# Fitting a nanobody to a patch of mixed charge and hydrophobicity

How do we cover a hydrophobic patch that is ringed with charges? Burying its nonpolar side chains pays, but every polar neighbor stripped of water needs a new partner. That is the problem posed by this largely helical site on an HTH gntR-type domain-containing protein from Actinomycetes.

Here is the target, possibly one domain of the full protein: MVERTGRAGYLQIADDLRERIRTGEMAPGSPLPSTARLAETYEVSLGVVKMAVGILRTEGLVVGQQGKGVFVREGAAPEPSGTSEDPLTEIRAALREQSRRIERLEATVAELGGRSASAKK

And here is our starting nanobody: QLQLVESGGGLVQAGGSMRLSCAASRNVYVLKVGWHRQAPGKQRELVAKIAIGGISYADSVKGRFTISRDNTKNTVYLQMNSLKVEDTAVYYCAAQDALTGYDYWGQGTQVTVSS

Co-folded model of the target and the binder:
């Protein structure tokens, strides 16, 4: 059994905190626990925690205040794509939509291919 | 708010095996989860713990008990082998939330080891 969790760890931490911000469990303006406290409780390195928090910062969910720590951004429903929108997220959504359209078109073409394709269109 | 539900307890003969389950209402991978037990007249003691960074056991159960987790089921398990009468207790699943520092506890499941 392989028990390798290092890289997956920071992604799972980020996913958990993102969900708590989205649900309001972590209110806008409220502080995150320190990097050291999170590292102690998760039993991971400071670097793993910094990577997870870095993801949230890039997504516009948290902000650093020098000398005071990291806070949930005021107005922190996730930014709807304006200030820290991940272009890959938009691309993935577009790809999923295109895939559905392709599936529908392929089904239509298969239907037409099984009959006379006298197109009036 | 985190909910924890233990299951799997019951009666077992000494030398036997039993597996306890702790189902959580959110991702167990990110939680520090411990199994504790309390025998009649004794203080509650930590038996096994799992966190992102590792696993630990009380000396009294090393080599006999194994803690594990299944992230797809949000469940932490305690496999108990070579059970002894002294293992008789109510077993509790507890999880610590890194964000709040708060400990969440299940209601417990009885394990009774008969000779």
């Amino acid at each position: 059994m392989v028990e390798r969790t290092g890289r997956a760890g920071y992604l799972q931490i980020a996913d958990d905190l993102r969900e708590r911000i989205r649900t309001g469990e972590m209110a806008p303006g409220s502080p995150l626990p320190s990097t050291a406290r999170l590292a102690e409780t998760y039993e991971v390195s400071l670097g793993v925690v910094k990577m997870a928090v870095g993801i949230l910062r890039t997504e516009g969910l948290v902000v650093g205040q020098q000398g005071k720590g990291v806070f949930v951004r005021e107005g922190a429903a996730p930014e709807p794509s304006g200030t820290s929108e991940d272009p890959l997220t938009e691309i993935r959504a577009a790809l999923r939509e295109q895939s559905r359209r392709i599936e529908r078109l392929e089904a239509t073409v298969a239907e037409l291919g099984g009959r006379s394709a006298s197109a009036k269109k | 708010q985190l909910q924890l539900v233990e299951s799997g307890g019951g009666l077992v003969q000494a030398g036997g095996s039993m597996r306890l389950s702790c189902a959580a209402s959110r991702n167990v991978y990110v939680l520090k989860v411990g199994w504790h037990r309390q025998a009649p007249g004794k203080q509650r003691e930590l038996v096994a713990k799992i966190a992102i960074g590792g696993i630990s056991y009380a000396d009294s159960v090393k080599g006999r008990f194994t803690i594990s987790r299944d992230n797809t089921k949000n469940t932490v398990y305690l496999q108990m082998n070579s059970l002894k009468v002294e293992d008789t207790a109510v077993y509790y699943c507890a999880a610590q939330d890194a964000l709040t520092g708060y400990d969440y506890w299940g209601q417990g499941t009885q394990v009774t080891v008969s000779s």

Numbering runs sequentially along each chain and follows no antibody scheme. Every structure and binding effect we discuss is a model prediction, and experiments might disagree. Mutations are always in the nanobody, and each mutant is built from, and compared with, the best design so far, which we call the reference.

## 1. N27Y and G53N

In CDR1, N27 has no steady contact, while G53 in CDR2 forms a backbone-to-backbone hydrogen bond with target Y42. The pair is predicted to be deleterious. No reliable complex emerges, so we cannot tell which mutation is responsible.

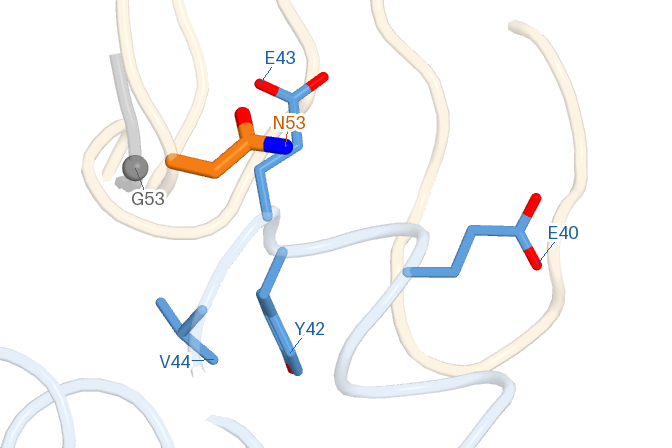
G53N is laid onto the earlier pose, with the old residue gray, the new one orange, and target E40, Y42, E43 and V44 blue. Throughout, dashed lines are the polar contacts of just the one model drawn; the discussion ignores those that don't recur across predictions.

## 2. V30I, A51V, G54H and D97Q

V30 rests against target Q12 and D16, A51 against target E43, and D97 pairs with target R20. G54 has no regular partner. The set is predicted to be neutral, and we keep the reference. H54 gains hydrogen bonds to the target backbone and V51 meets target Y42, but I30 disengages and Q97 gives up the salt bridge. Gains and losses may cancel.

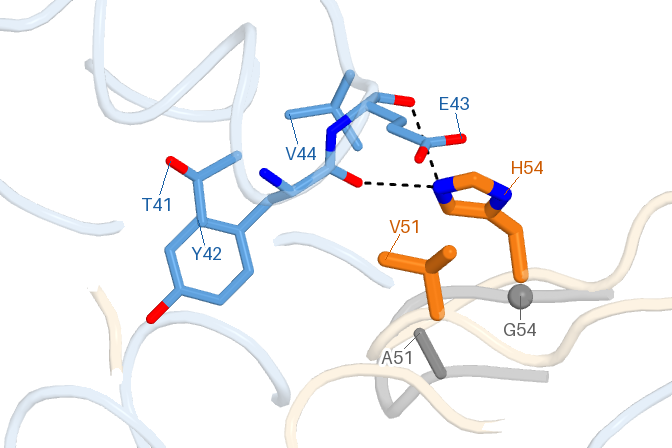
G54H and A51V appear near target Y42 and E43, with the old binder laid onto the new pose.

## 3. Y29F, A51L, G54I and L99P

Y29 touches target Q12, A51 touches target E43, and G54 is free. In CDR3, L99 nestles among target L17, R20, M26 and P33. Predicted affinity falls sharply, and the binder cannot be placed with confidence. Proline plausibly fills leucine's hydrophobic niche poorly, though any of the four mutations could contribute.

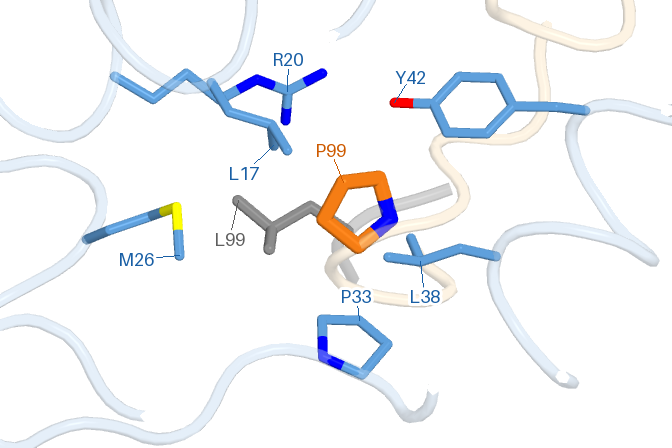
L99P is laid onto the earlier pose among target L17, R20, M26 and P33.

## 4. K49S and D97S

Both old residues form salt bridges, K49 with target E43 and D97 with target R20. This mutant is predicted to bind far more weakly. We get no trustworthy structure, but short, neutral serines probably cannot replace those charge pairs.

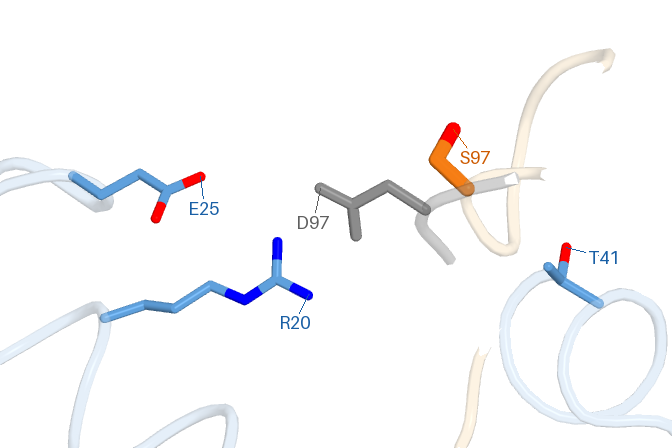
D97S is laid onto the earlier pose beside target R20, E25 and T41.

## 5. Y29Q and G53Y

Y29 lies against target Q12, and G53 holds the backbone of target Y42. Predicted affinity rises, and this becomes our reference. In a shifted pose, Q29 keeps the same partner, while Y53 covers target V44 and hydrogen-bonds to the backbone of target G9. Tyrosine's ring and hydroxyl may suit this mixed surface, although the two mutations share the credit.

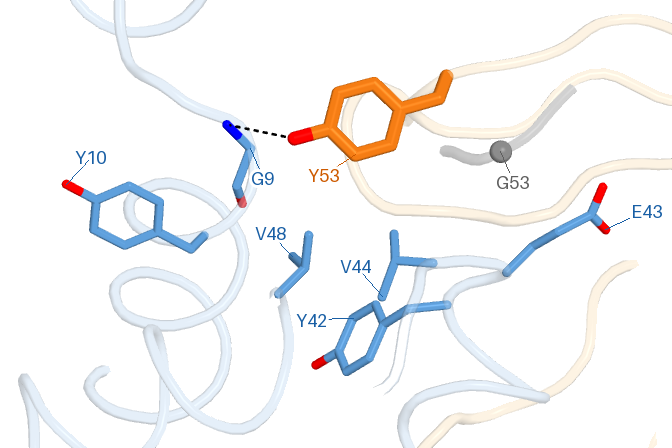
G53Y is shown with target G9, Y42 and V44.

## 6. Q29F and G101D

Q29 contacts target Q12, and G101 just grazes target R37. The combination is predicted to be strongly deleterious. With no dependable complex to inspect, the cause stays open.

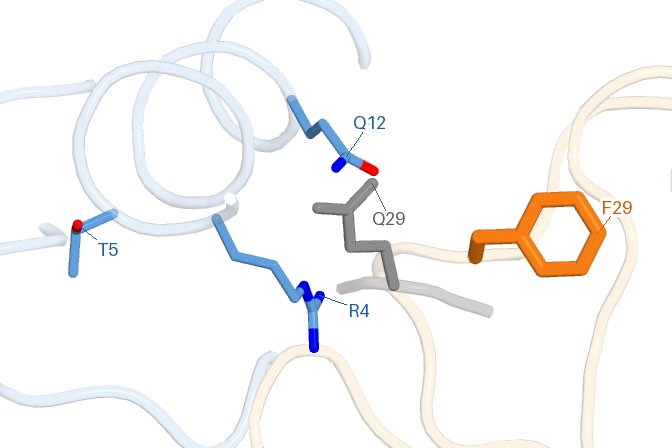
Q29F appears beside target R4, T5 and Q12.

## 7. R26W and A51R

R26 pairs with target E25 while leaning on the like-charged target R20, and A51 touches target E43. The mutations are predicted to weaken binding. R51 gains a salt bridge to E43, but W26 hardly engages, and binder I52 and Q96 lose their hold on target V44 and T41. Those losses may outweigh the new charge pair.

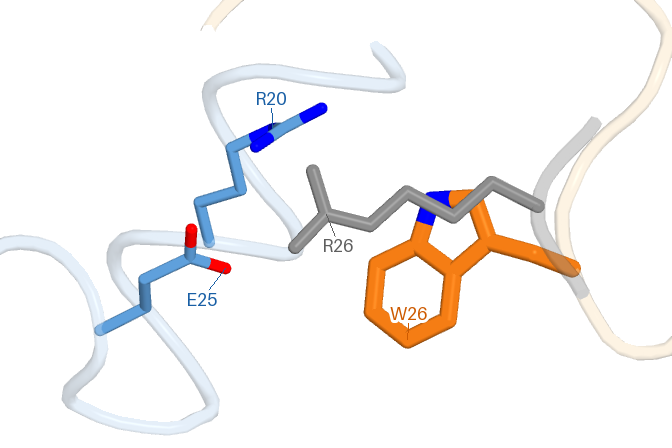
R26W is shown near target R20 and E25.

## 8. Q29E and A98D

Q29 sits against target Q12, and A98 against target Y42. This mutant is inferior by the score. E29 keeps its partner, while D98 exchanges the aromatic contact for target T41 and a backbone hydrogen bond to target R37. Perhaps two more carboxylates are costly on an already acidic surface.

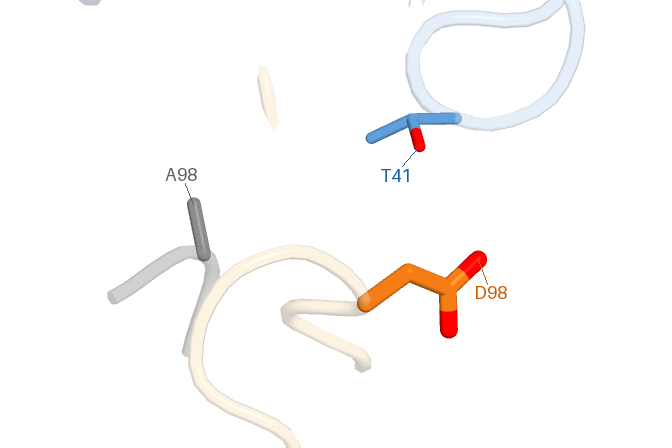
A98D appears beside target T41, with the old binder laid onto the new pose.

## 9. K49R and Y53V

K49 pairs with target E43, and Y53 spans target G9 and V44. Predicted affinity falls steeply, leaving no convincing bound arrangement. Valine lacks tyrosine's reach and hydroxyl, and arginine keeps lysine's charge but changes its shape. Either could matter.

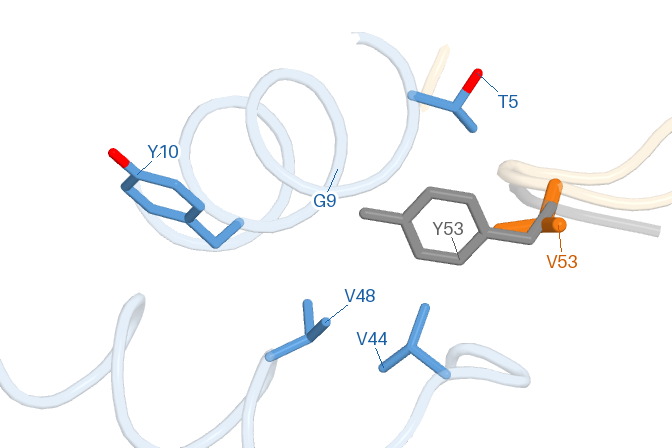
Y53V is shown with target G9, Y10 and V44.

## 10. Q29F, Y53G, S56D and A98P

Q29 meets target Q12, Y53 meets target G9 and V44, and A98 meets target Y42. S56 has no stable contact. The mutant is predicted to bind more weakly. F29 and P98 stay engaged and D56 stays free, but G53 only brushes the surface. Losing the tyrosine is a plausible cause.

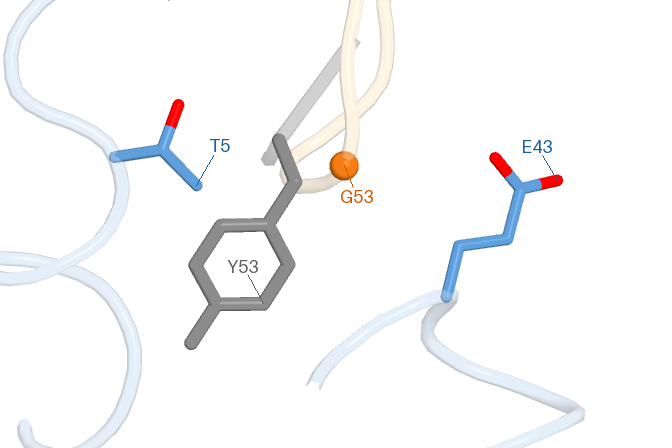
Y53G appears with target T5 and E43, with the old binder laid onto the new pose.

## 11. V30N and K32H

V30 contacts target Q12, D16 and Y42. K32 lies along target E43 and hydrogen-bonds to the backbone of target E40. The pair is predicted to be deleterious. H32 finds the backbone of target T41, but N30 retains only target D16. Poorer packing and less positive charge near E43 may both contribute.

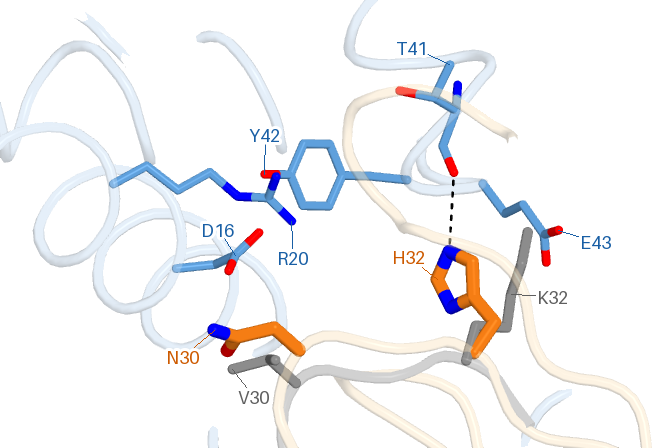
V30N and K32H appear near target D16, T41, Y42 and E43, with the old binder laid onto the new pose.

## 12. V30T and K49N

V30 sits among target Q12, D16 and Y42, and K49 forms its salt bridge with target E43. Predicted affinity falls, and the placement is uncertain. Threonine preserves valine's branched shape, so the lost lysine charge seems the likelier culprit.

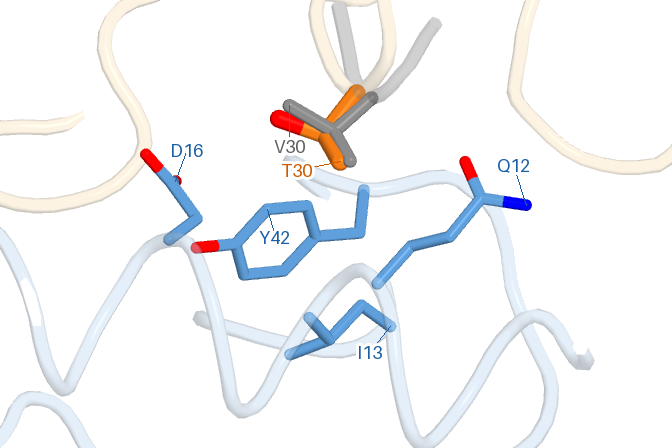
V30T is shown among target Q12, I13, D16 and Y42.

## 13. Q29Y and A98P

The old partners are target Q12 for Q29 and target Y42 for A98. The result is inferior by the score. Yet Y29 adds contacts with target T5 and G9, and P98 gains a backbone hydrogen bond to target T41. Binder K32, A51 and Q96 lose contacts as the pose shifts, but the balance offers no clear explanation.

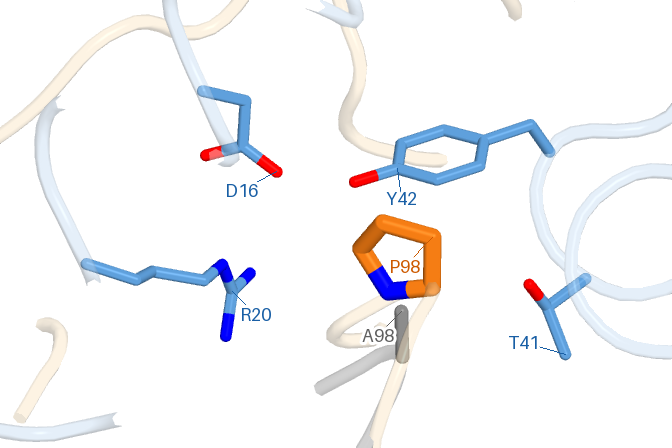
A98P appears near target T41 and Y42, with the old binder laid onto the new pose.

## 14. V30T, G54R, A98P and D103T

V30 touches target Q12, D16 and Y42, and A98 shares that Y42. Neither G54 nor D103 has a steady partner. The set is predicted to strengthen binding, and all four mutations carry forward.

T30 keeps valine's packing and adds a hydrogen bond to target D16, P98 again bonds through its backbone to target T41, and R54 skims target E43. T103 stays clear, and binder R26 loses its salt bridge. The new hydrogen bonds and a more positive net charge may help, but no mutation is isolated.

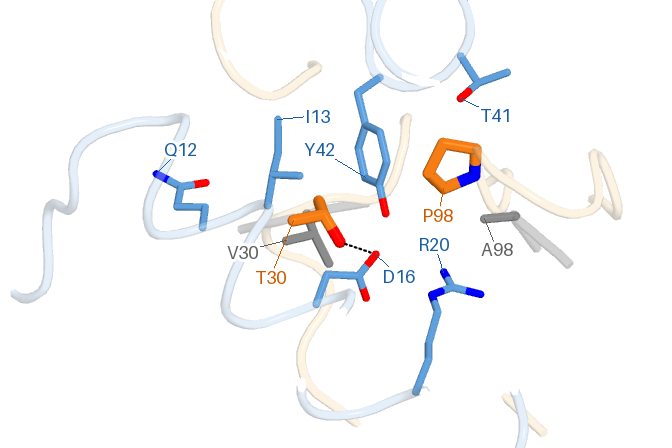
V30T and A98P appear with target D16, T41 and Y42, with the old binder laid onto the new pose.

## 15. L31Y and S56D

Neither L31 nor S56 consistently touches the target. The pair is predicted to be beneficial and joins the reference. The pose shifts, Y31 scarcely reaches target R20, and D56 sits near the like-charged target E43. These contacts do not explain the gain.

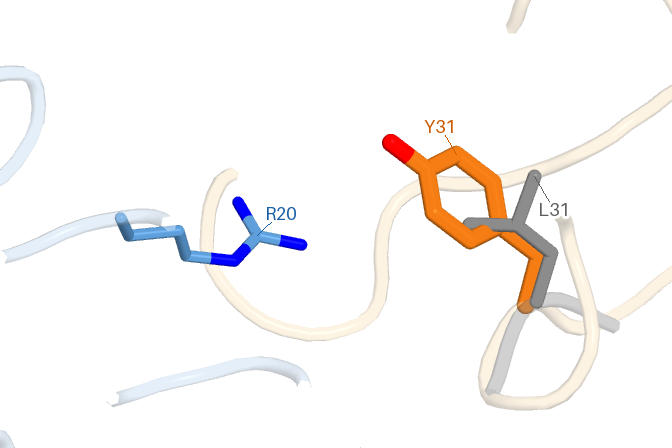
L31Y is shown near target R20.

## 16. Q29N, A51R, Y53Q and D97Y

Q29 touches target Q12, A51 grazes target E43, Y53 holds target G9 and V44, and D97 pairs with target R20. This mutant is predicted to bind much more weakly. N29 keeps its contact, Q53 bonds to the backbone of target S45, and Y97 trades the salt bridge for hydrogen bonds and packing. R51 pairs with target E43 while binder K49 lets go. Disrupting both established charge pairs may be the main cost.

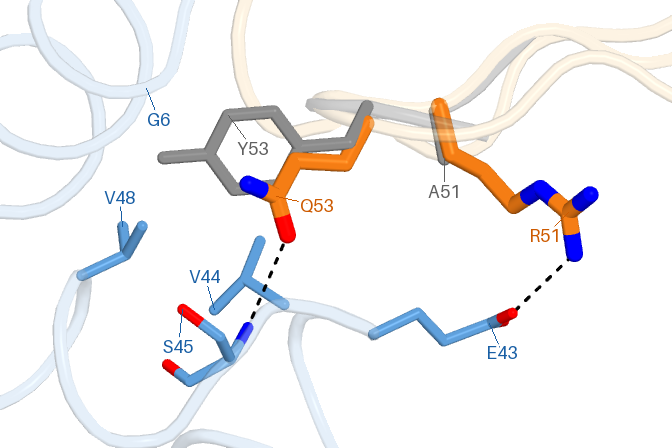
Y53Q and A51R appear near target E43, V44 and S45, with the old binder laid onto the new pose.

## What this target wants

Our best design is mutant 15, far superior to the start by the score and with a confidently modelled interface. It carries Y29Q, V30T, L31Y, G53Y, G54R, S56D, A98P and D103T.

Here is its sequence: QLQLVESGGGLVQAGGSMRLSCAASRNVQTYKVGWHRQAPGKQRELVAKIAIYRIDYADSVKGRFTISRDNTKNTVYLQMNSLKVEDTAVYYCAAQDPLTGYTYWGQGTQVTVSS

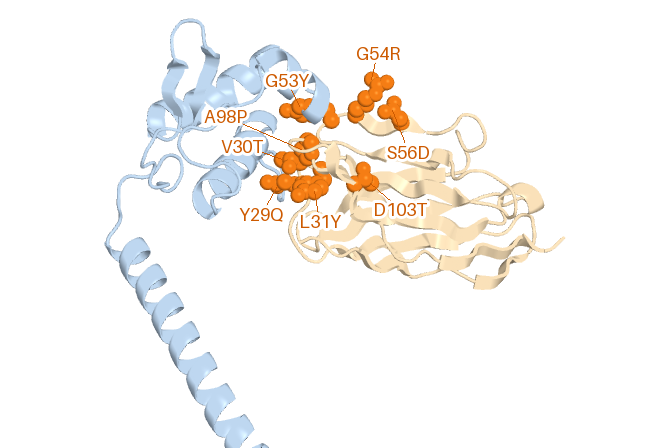
The final complex shows the target in pale blue and the binder in pale orange, with side chains that differ from the start as orange spheres.

The predictions favor hydrophobic contacts flanked by matched charges. In the binder, that means leucine at 99 against target L17, M26 and P33, and isoleucine at 52 against target I13 and V44. Around them, aspartate at 97 meets target R20, and lysines at 32 and 49 meet target E43.

They also favor residues that pack and hydrogen-bond at once: threonine at 30 for target D16, tyrosine at 53 for target G9 and V44, and, in this company, proline at 98 for target T41 and Y42. Glutamine at 29 covers target Q12.

They discourage shrinking the binder's Y53, putting proline at 99, or replacing its K32 or K49, and neither mutant with arginine at 51 fares well despite a new salt bridge. Because every mutant combines mutations, these preferences are inferences, so weigh each new contact against what the rest of the interface gives up.